# Fitting a minibinder to a charged helical surface on a YqeY-like protein

A surface that mixes charged and hydrophobic side chains poses two problems at once. A binder must cover the nonpolar groups, and it must compensate any charges that it cuts off from water. The target here, a YqeY-like protein from Leptospiraceae, has such a surface, with arginines and carboxylates set among leucines and tyrosines. All structures and outcomes below are computational predictions, not experimental measurements.

Target sequence: MSLQRRINDDLKEAMKAKKEPHLSTLRLLKSDIQYELTKTGAKELADDQVVSVIKKAYARRLDAIQMYQKAGRNDLLAQEEGEASVLKEYLPPELPESEIIATIDQIFAELQPTAKDIGKVMGRVMAAFKGKSIDGTKVSAIVKSRLS

Starting minibinder, 75 residues: SAEEVAKRLFERAKKDGSPGEGFRIFRDYAAFLGSPAEKLAVLREYRQTVAERYDDPDVRELFDYMERRILEAAR

This is the structural model for those sequences.
Amino acid sequence: MSLQRRINDDLKEAMKAKKEPHLSTLRLLKSDIQYELTKTGAKELADDQVVSVIKKAYARRLDAIQMYQKAGRNDLLAQEEGEASVLKEYLPPELPESEIIATIDQIFAELQPTAKDIGKVMGRVMAAFKGKSIDGTKVSAIVKSRLS
Amino acid sequence: SAEEVAKRLFERAKKDGSPGEGFRIFRDYAAFLGSPAEKLAVLREYRQTVAERYDDPDVRELFDYMERRILEAAR
């Protein structure tokens, strides 16, 4: 069963149960999937395209969480946190930090890079994680710390 | 202010944002509006603004849903 079909089915169940935060979250997600279909002329998104839509929606909610924490709006904070949790259920699990570190250390052992090589190193590292769910900010931070 | 930032983000989302992004930011901006009448006015203007870009049953349902939620909160 495709991820898009799973999301549509889950929305139908949330509508029947009047289940929040799933209902509000999945309504918005379905609208964004339809928007992508309209832009591309496609009839259905591949699973990796659906994951991209979900990752963008998830990241926006994490940004909102930080903003509402600073503003002291705990009502909006709780709403964004609940919806972020629903979206995360559809994302592949991120690689653990230990696996990220191990891969970076192996590349460093092979290349023995200096600070001038940061672009080359990042290119090699990102290629090693192609198709995997990773925190790119964490990867970049680890690489930069190893080169300092 | 937080309200001014939310309003600016909403105006940008109305102009070129996706439906999910626009409606989410509307929801955030509406939280700063003091009355259901203000929320409805903003929602209805948003709906008119995006009408030609978003001719989709799911977007129509989303607008209908939010209007019902605002009216229910007003009772």

Each variant changes the binder and is compared with the baseline, the best design so far.

## Glu21→Asp, Arg27→Lys and Glu61→Leu

On binder helix 2, Glu21 forms a salt bridge with target Arg60, while Arg27 pairs with target Glu83 and rests against Gln79. Binder Glu61, on helix 4, grazes the target's own Arg27. With all three changed, the variant ranks far lower and is dropped.

No reliable binding pose emerges. Altering the reach and geometry of two charged groups may disrupt their pairing, but no single change can be blamed.

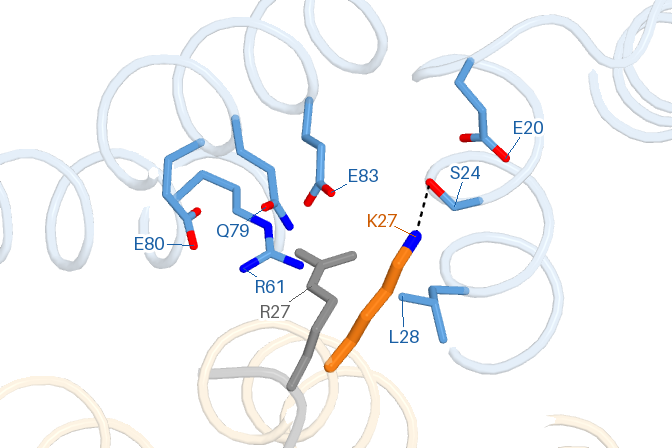
Binder Arg27→Lys, with the old side chain gray, the new one orange, and target Glu20, Ser24, Leu28, Arg61, Gln79, Glu80 and Glu83 blue. In every panel, a dashed line is a polar contact in that particular model; the text goes by what most predictions agree on, which may be fewer bonds.

## Arg24→Tyr

Binder Arg24, on helix 2, lies against target Arg60 and Arg61 and forms a salt bridge with Glu80. Tyrosine in its place ranks lower, so the baseline stands.

The ring packs against target Leu28, Arg60 and Arg61 but makes no bond to Glu80. In this setting, losing that partner probably outweighs relief from the nearby positive charge.

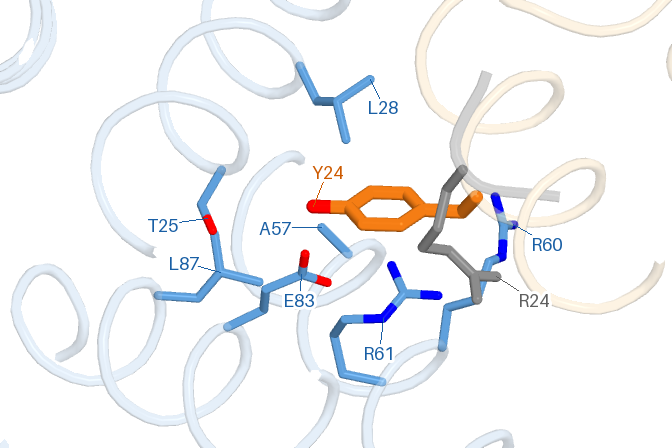
Binder Arg24→Tyr among target Thr25, Leu28, Ala57, Arg60, Arg61, Glu83 and Leu87.

## Ile25→Tyr, Tyr46→Val and Arg69→Lys

Binder Ile25, Tyr46 and Arg69 sit on helices 2, 3 and 4, and none touches the target consistently. The triple variant ranks higher and becomes the baseline.

Only Tyr25 reaches the target, brushing Arg60, but the pose shifts. Binder Arg24 trades target Glu80 for Asp32 and meets Leu28, while binder Arg27 picks up Glu80. The backbone of binder Gly20 loses its hydrogen bond to target Asp32. The gain may come from this rearrangement, though the three contributions cannot be separated.

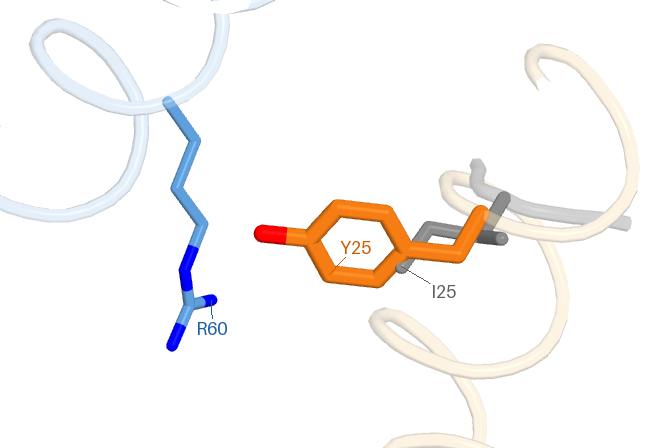
Binder Ile25→Tyr beside target Arg60.

## Ser18→Gly

Binder Ser18, in the loop before helix 2, rests against target Tyr35. The glycine variant is inferior by the score, and serine stays.

Glycine only skims target Asp32 and Tyr35. Binder helix 1 gains contacts, but the new salt bridges to target Asp32 and Glu80 disappear. A more flexible loop may position helix 2 less precisely.

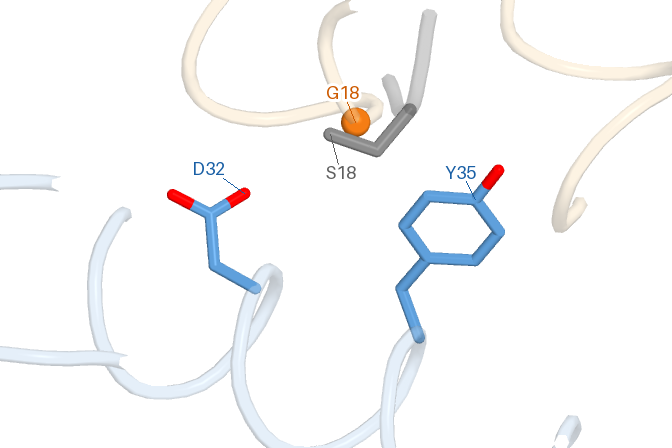
Binder Ser18→Gly near target Asp32 and Tyr35.

## Phe32→Tyr

Binder Phe32, on helix 2, contacts target Ala71. Adding a hydroxyl to its ring gives a variant that ranks lower and is set aside.

Tyrosine makes only glancing contact with target Tyr68, and binder Ala31 leaves target Leu76. The polar tip may fit poorly here and disturb the adjacent packing.

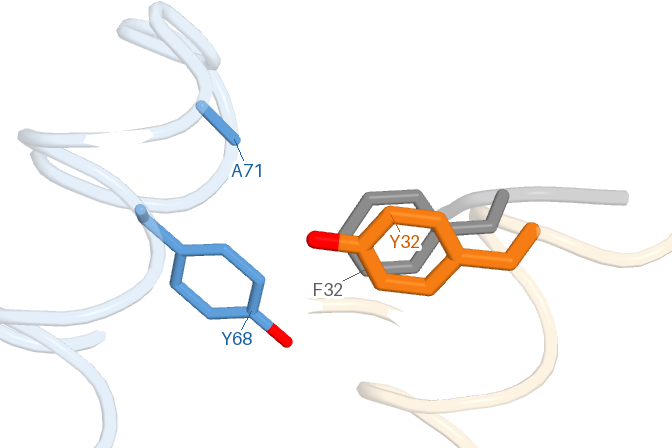
Binder Phe32→Tyr with target Tyr68 and Ala71.

## Arg24→Tyr alongside Tyr25, Val46 and Lys69

Binder Arg24 now pairs with target Asp32 and Glu83 and lies against Leu28 and the like-charged Arg61. On this baseline, tyrosine is superior by the score and is carried forward.

The ring packs against target Arg60, Arg61 and Glu80, and the side chain now hydrogen-bonds to Glu80. Binder Ala2 and Phe32 also gain contacts with target Met67 and Tyr68, respectively. The shifted pose plausibly lets tyrosine relieve repulsion while finding the polar partner it lacked before. A change's value can thus depend on the surrounding sequence.

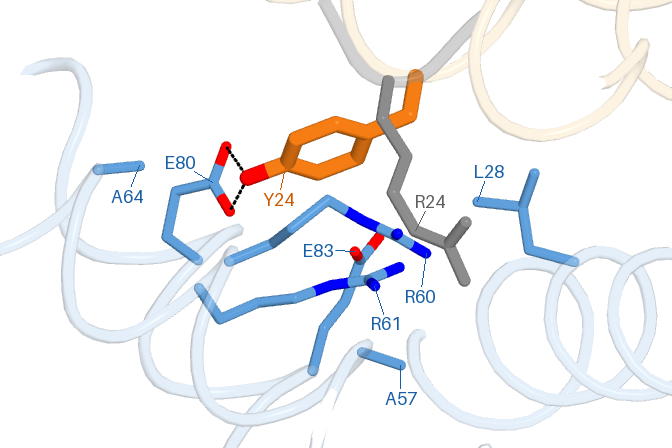
Binder Arg24→Tyr among target Leu28, Ala57, Arg60, Arg61, Ala64, Glu80 and Glu83.

## Ser18→Gly alongside Tyr24

Binder Ser18 still leans on target Tyr35 when glycine replaces it again. This variant ranks far lower, leaving the baseline intact.

Contact with target Asp32 and Tyr35 is again faint, and packing on target Gln79 and Leu76 is lost, along with the salt bridge from binder Asp58 to target Arg27. Such scattered losses suggest that the loop helps seat the whole binder.

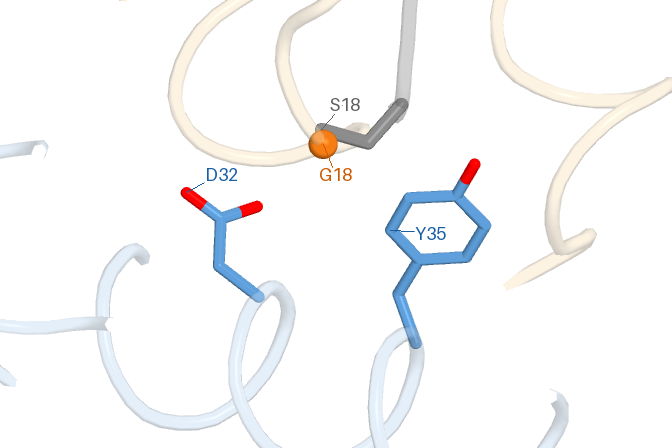
Binder Ser18→Gly beside target Asp32 and Tyr35.

## Arg27→Tyr

Binder Arg27 bridges target Glu80 and Glu83 and touches Gln79, although it lies near the positive Arg61. Tyrosine proves far inferior by the score, and arginine is retained.

The complex cannot be modelled with confidence. A neutral ring cannot form salt bridges, which likely matter more here than the neighbouring repulsion.

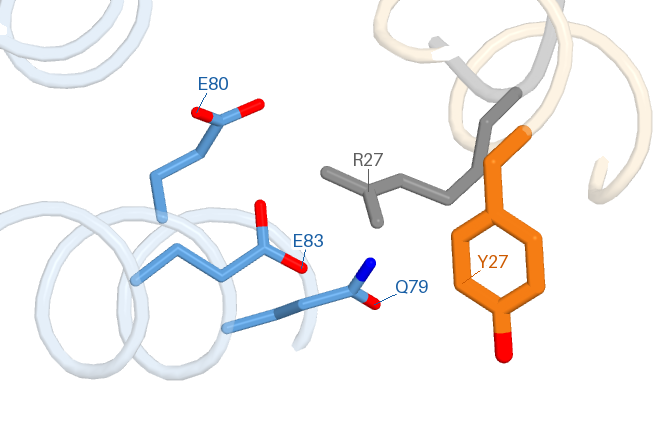
Binder Arg27→Tyr with target Gln79, Glu80 and Glu83.

## Phe23→Tyr

Binder Phe23, on helix 2, makes a hydrophobic contact with target Leu28. The tyrosine variant ranks about the same, so the baseline keeps phenylalanine.

The new ring covers the same leucine, and its hydroxyl appears to be tolerated without adding anything useful.

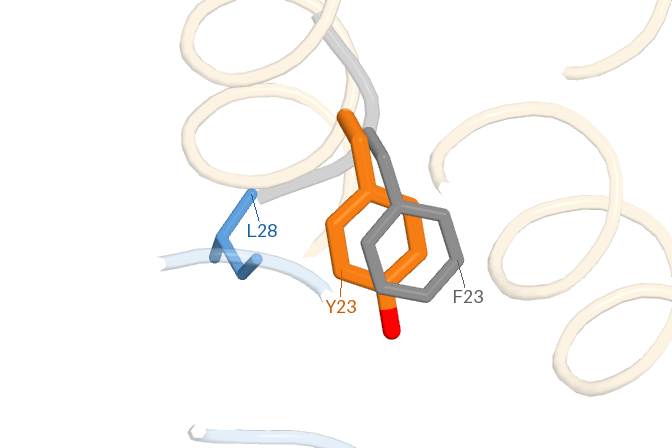
Binder Phe23→Tyr beside target Leu28.

## Glu21→Asp

Binder Glu21 now forms salt bridges with target Lys56 and Arg60. Aspartate carries the same charge on a chain one methylene shorter. The variant ranks far lower and is discarded.

Both bridges survive, and binder Ser18 and Gly20 gain hydrogen bonds to target Asp32, but binder Tyr24 loses its hold on target Glu80. The shorter chain may preserve its own pairing by drawing helix 2 out of position.

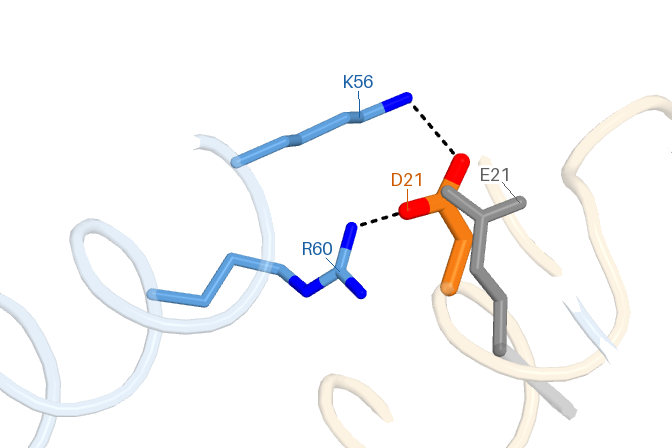
Binder Glu21→Asp with target Lys56 and Arg60.

## Gly20→Leu, Tyr24→Trp and Arg27→Leu

Binder Gly20 lightly touches target Leu28, Ser31 and Asp32. Further along helix 2, Tyr24 hydrogen-bonds to target Glu80, and binder Arg27 pairs with target Glu80 and Glu83. By the score, the more hydrophobic combination is far inferior, and it is not kept.

Its placement on the target is uncertain. Crowding at position 20 and the loss of partners for the glutamates are both plausible causes.

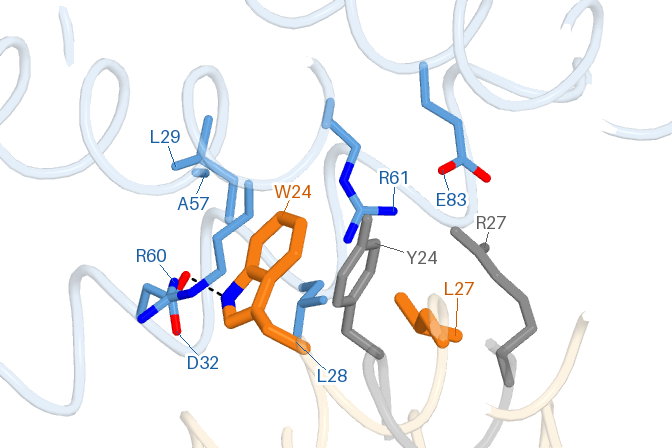
Binder Tyr24→Trp and Arg27→Leu among target Leu28, Leu29, Asp32, Ala57, Arg60, Arg61 and Glu83.

## Arg27→Thr, Tyr54→Asn and Asp56→Ile

Binder Arg27 holds the two target glutamates, while in the loop before helix 4, Tyr54 touches target Thr38 and binder Asp56 hydrogen-bonds to target Ser31. Together these changes rank far lower, and none is adopted.

Binder Asn54 and Ile56 settle on target Tyr35 and Gln34, but Thr27 finds no lasting partner. Binder Phe23 and Asp58 lose contacts too. The missing arginine is a likely contributor, although the loop changes may share responsibility.

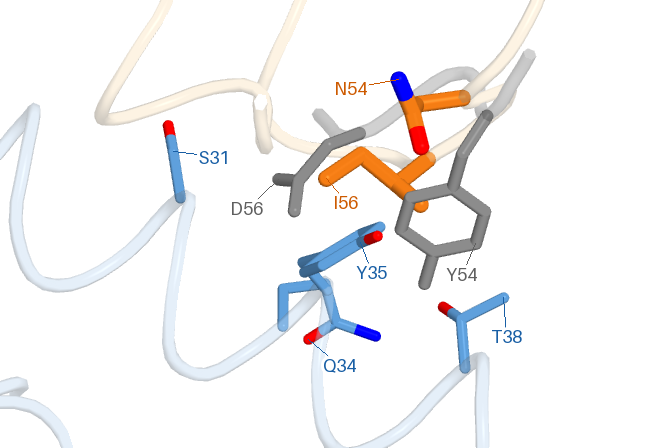
Binder Asp56→Ile and Tyr54→Asn near target Ser31, Gln34, Tyr35 and Thr38, with the old binder overlaid on the new pose.

## Val59→Phe

Binder Val59, on helix 4, just reaches target Ser31. With phenylalanine there, the design ranks far lower, so valine remains.

The ring presses against target Ser31, while binder Asp56 loses both its packing and its hydrogen bond to that serine. The added bulk seems to displace a better-suited polar partner.

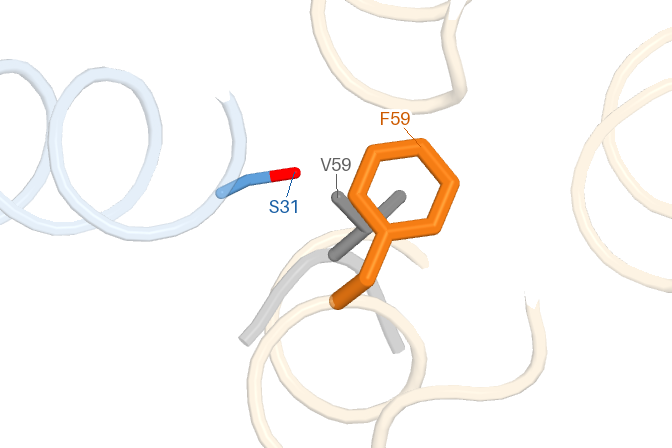
Binder Val59→Phe beside target Ser31.

## Asp28→Gln

Binder Asp28, on helix 2, hydrogen-bonds to target Tyr68 but sits near the negative Glu80. The glutamine variant ranks higher and becomes the baseline.

Glutamine gives up the hydrogen bond and packs against target Met67 and Tyr68. Its longer, neutral side chain probably helps by removing repulsion while covering more nonpolar surface.

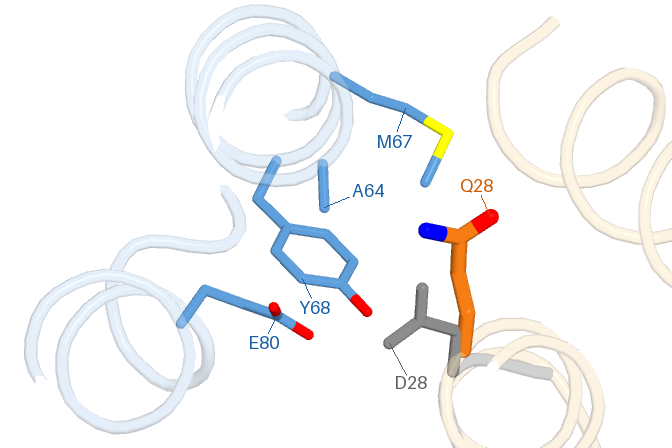
Binder Asp28→Gln among target Ala64, Met67, Tyr68 and Glu80.

## Ala2→Trp, Gln28→Trp and Leu62→Asp

Binder Ala2, on helix 1, touches target Met67, and binder Gln28 covers target Met67 and Tyr68. On helix 4, Leu62 nestles against target Ser24, Arg27 and Leu28. This variant is far inferior by the score, and the baseline holds.

Trp2 spreads over target Met67, Lys70 and Ala71, and Trp28 over Ala64, Met67 and Tyr68. Binder Asp62 bonds to target Arg27 and Ser31. These gains may fail to repay the loss of leucine's packing, or the large rings may unsettle nearby contacts.

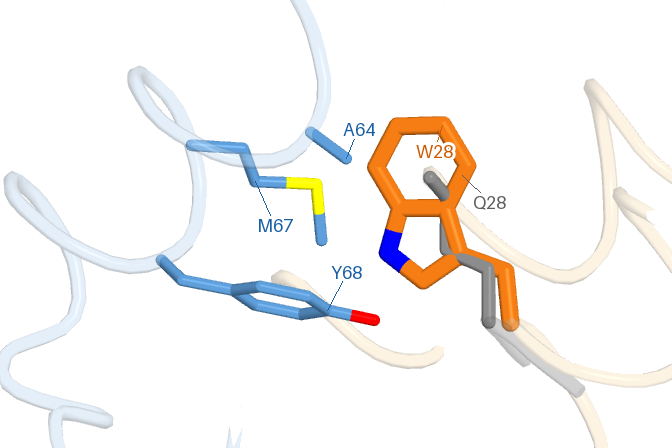
Binder Gln28→Trp with target Ala64, Met67 and Tyr68.

## Phe32→Val

Binder Phe32 now lies against target Tyr68. The smaller valine ranks about level with it, and the baseline is unchanged.

Valine only brushes target Tyr68, Arg73 and Leu76, and binder Tyr25 loses a hydrogen bond to target Arg60. The contacts do not explain why these losses cost so little.

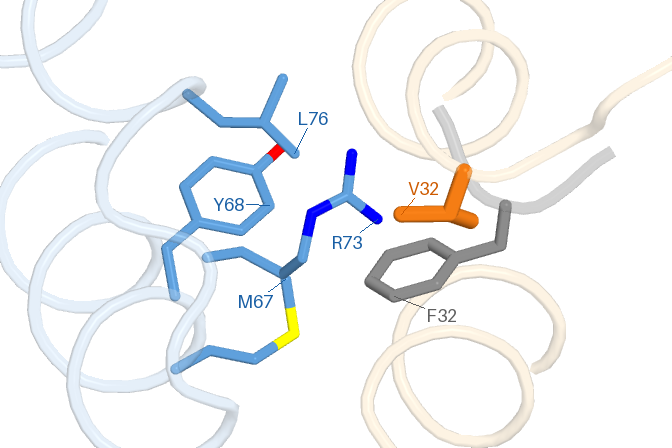
Binder Phe32→Val near target Met67, Tyr68, Arg73 and Leu76.

## Glu21→His, Asp56→Gly and Leu62→Arg

Binder Glu21 and Asp56 bond to target Arg60 and Ser31, respectively, and binder Leu62 covers target Ser24, Arg27 and Leu28. The variant replacing all three ranks far lower and is rejected.

Histidine offers target Arg60 a hydrogen bond in place of a salt bridge, glycine loses touch with the target, and binder Arg62 brings positive charge against target Arg27. Any of these could weaken predicted binding.

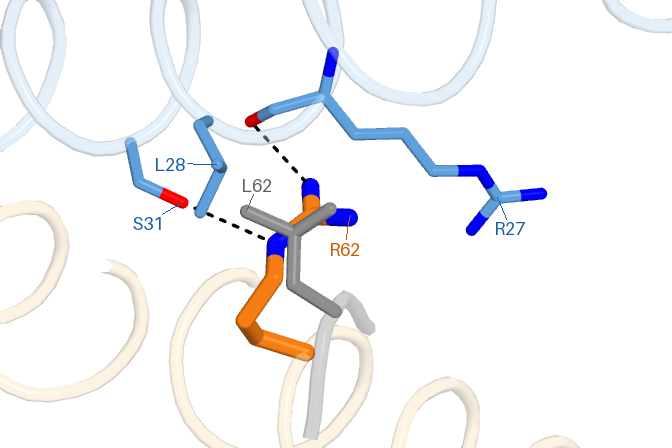
Binder Leu62→Arg near target Arg27, Leu28 and Ser31, with the old binder overlaid on the new pose.

## Arg24→Tyr, Ile25→Tyr, Asp28→Gln, Tyr46→Val and Arg69→Lys together

The best design carries these five changes. It ranks far higher than the start, and its interface is predicted with confidence.

Final sequence: SAEEVAKRLFERAKKDGSPGEGFYYFRQYAAFLGSPAEKLAVLREVRQTVAERYDDPDVRELFDYMERKILEAAR

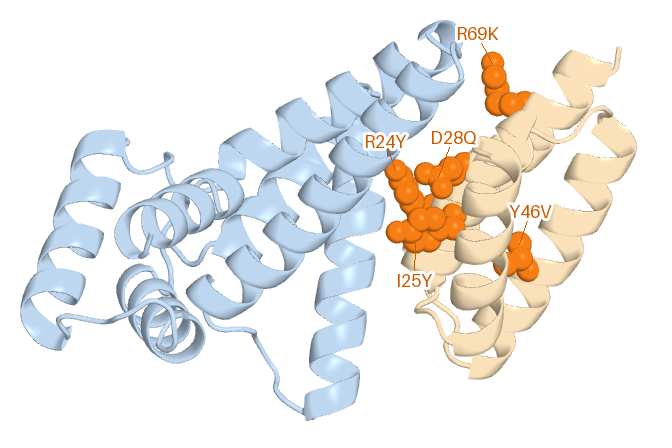
The final complex, with the target pale blue, the binder pale orange, and side chains that differ from the start as orange spheres.

## What this target wants from a binder

The predictions favor a helix 2 matched to the target's charges. Binder position 21 suits a full-length glutamate facing target Arg60, and position 27 an arginine spanning target Glu80 and Glu83. Between them, tyrosine at 24 is favored once Tyr25, Val46 and Lys69 are present. At 28, neutral glutamine against target Met67 and Tyr68 is preferred to aspartate.

Around this core, the favored design places serine at 18 against target Tyr35, an aromatic ring at 23 on target Leu28, aspartate at 56 by target Ser31, and leucine at 62 on target Ser24, Arg27 and Leu28. Support for the last two comes mainly from combined changes.

The predictions disfavor glycine at 18, tyrosine at 32, phenylalanine at 59 and every tested variant lacking binder Arg27. Added bulk or a new bond is best avoided when it comes at the expense of these core interactions.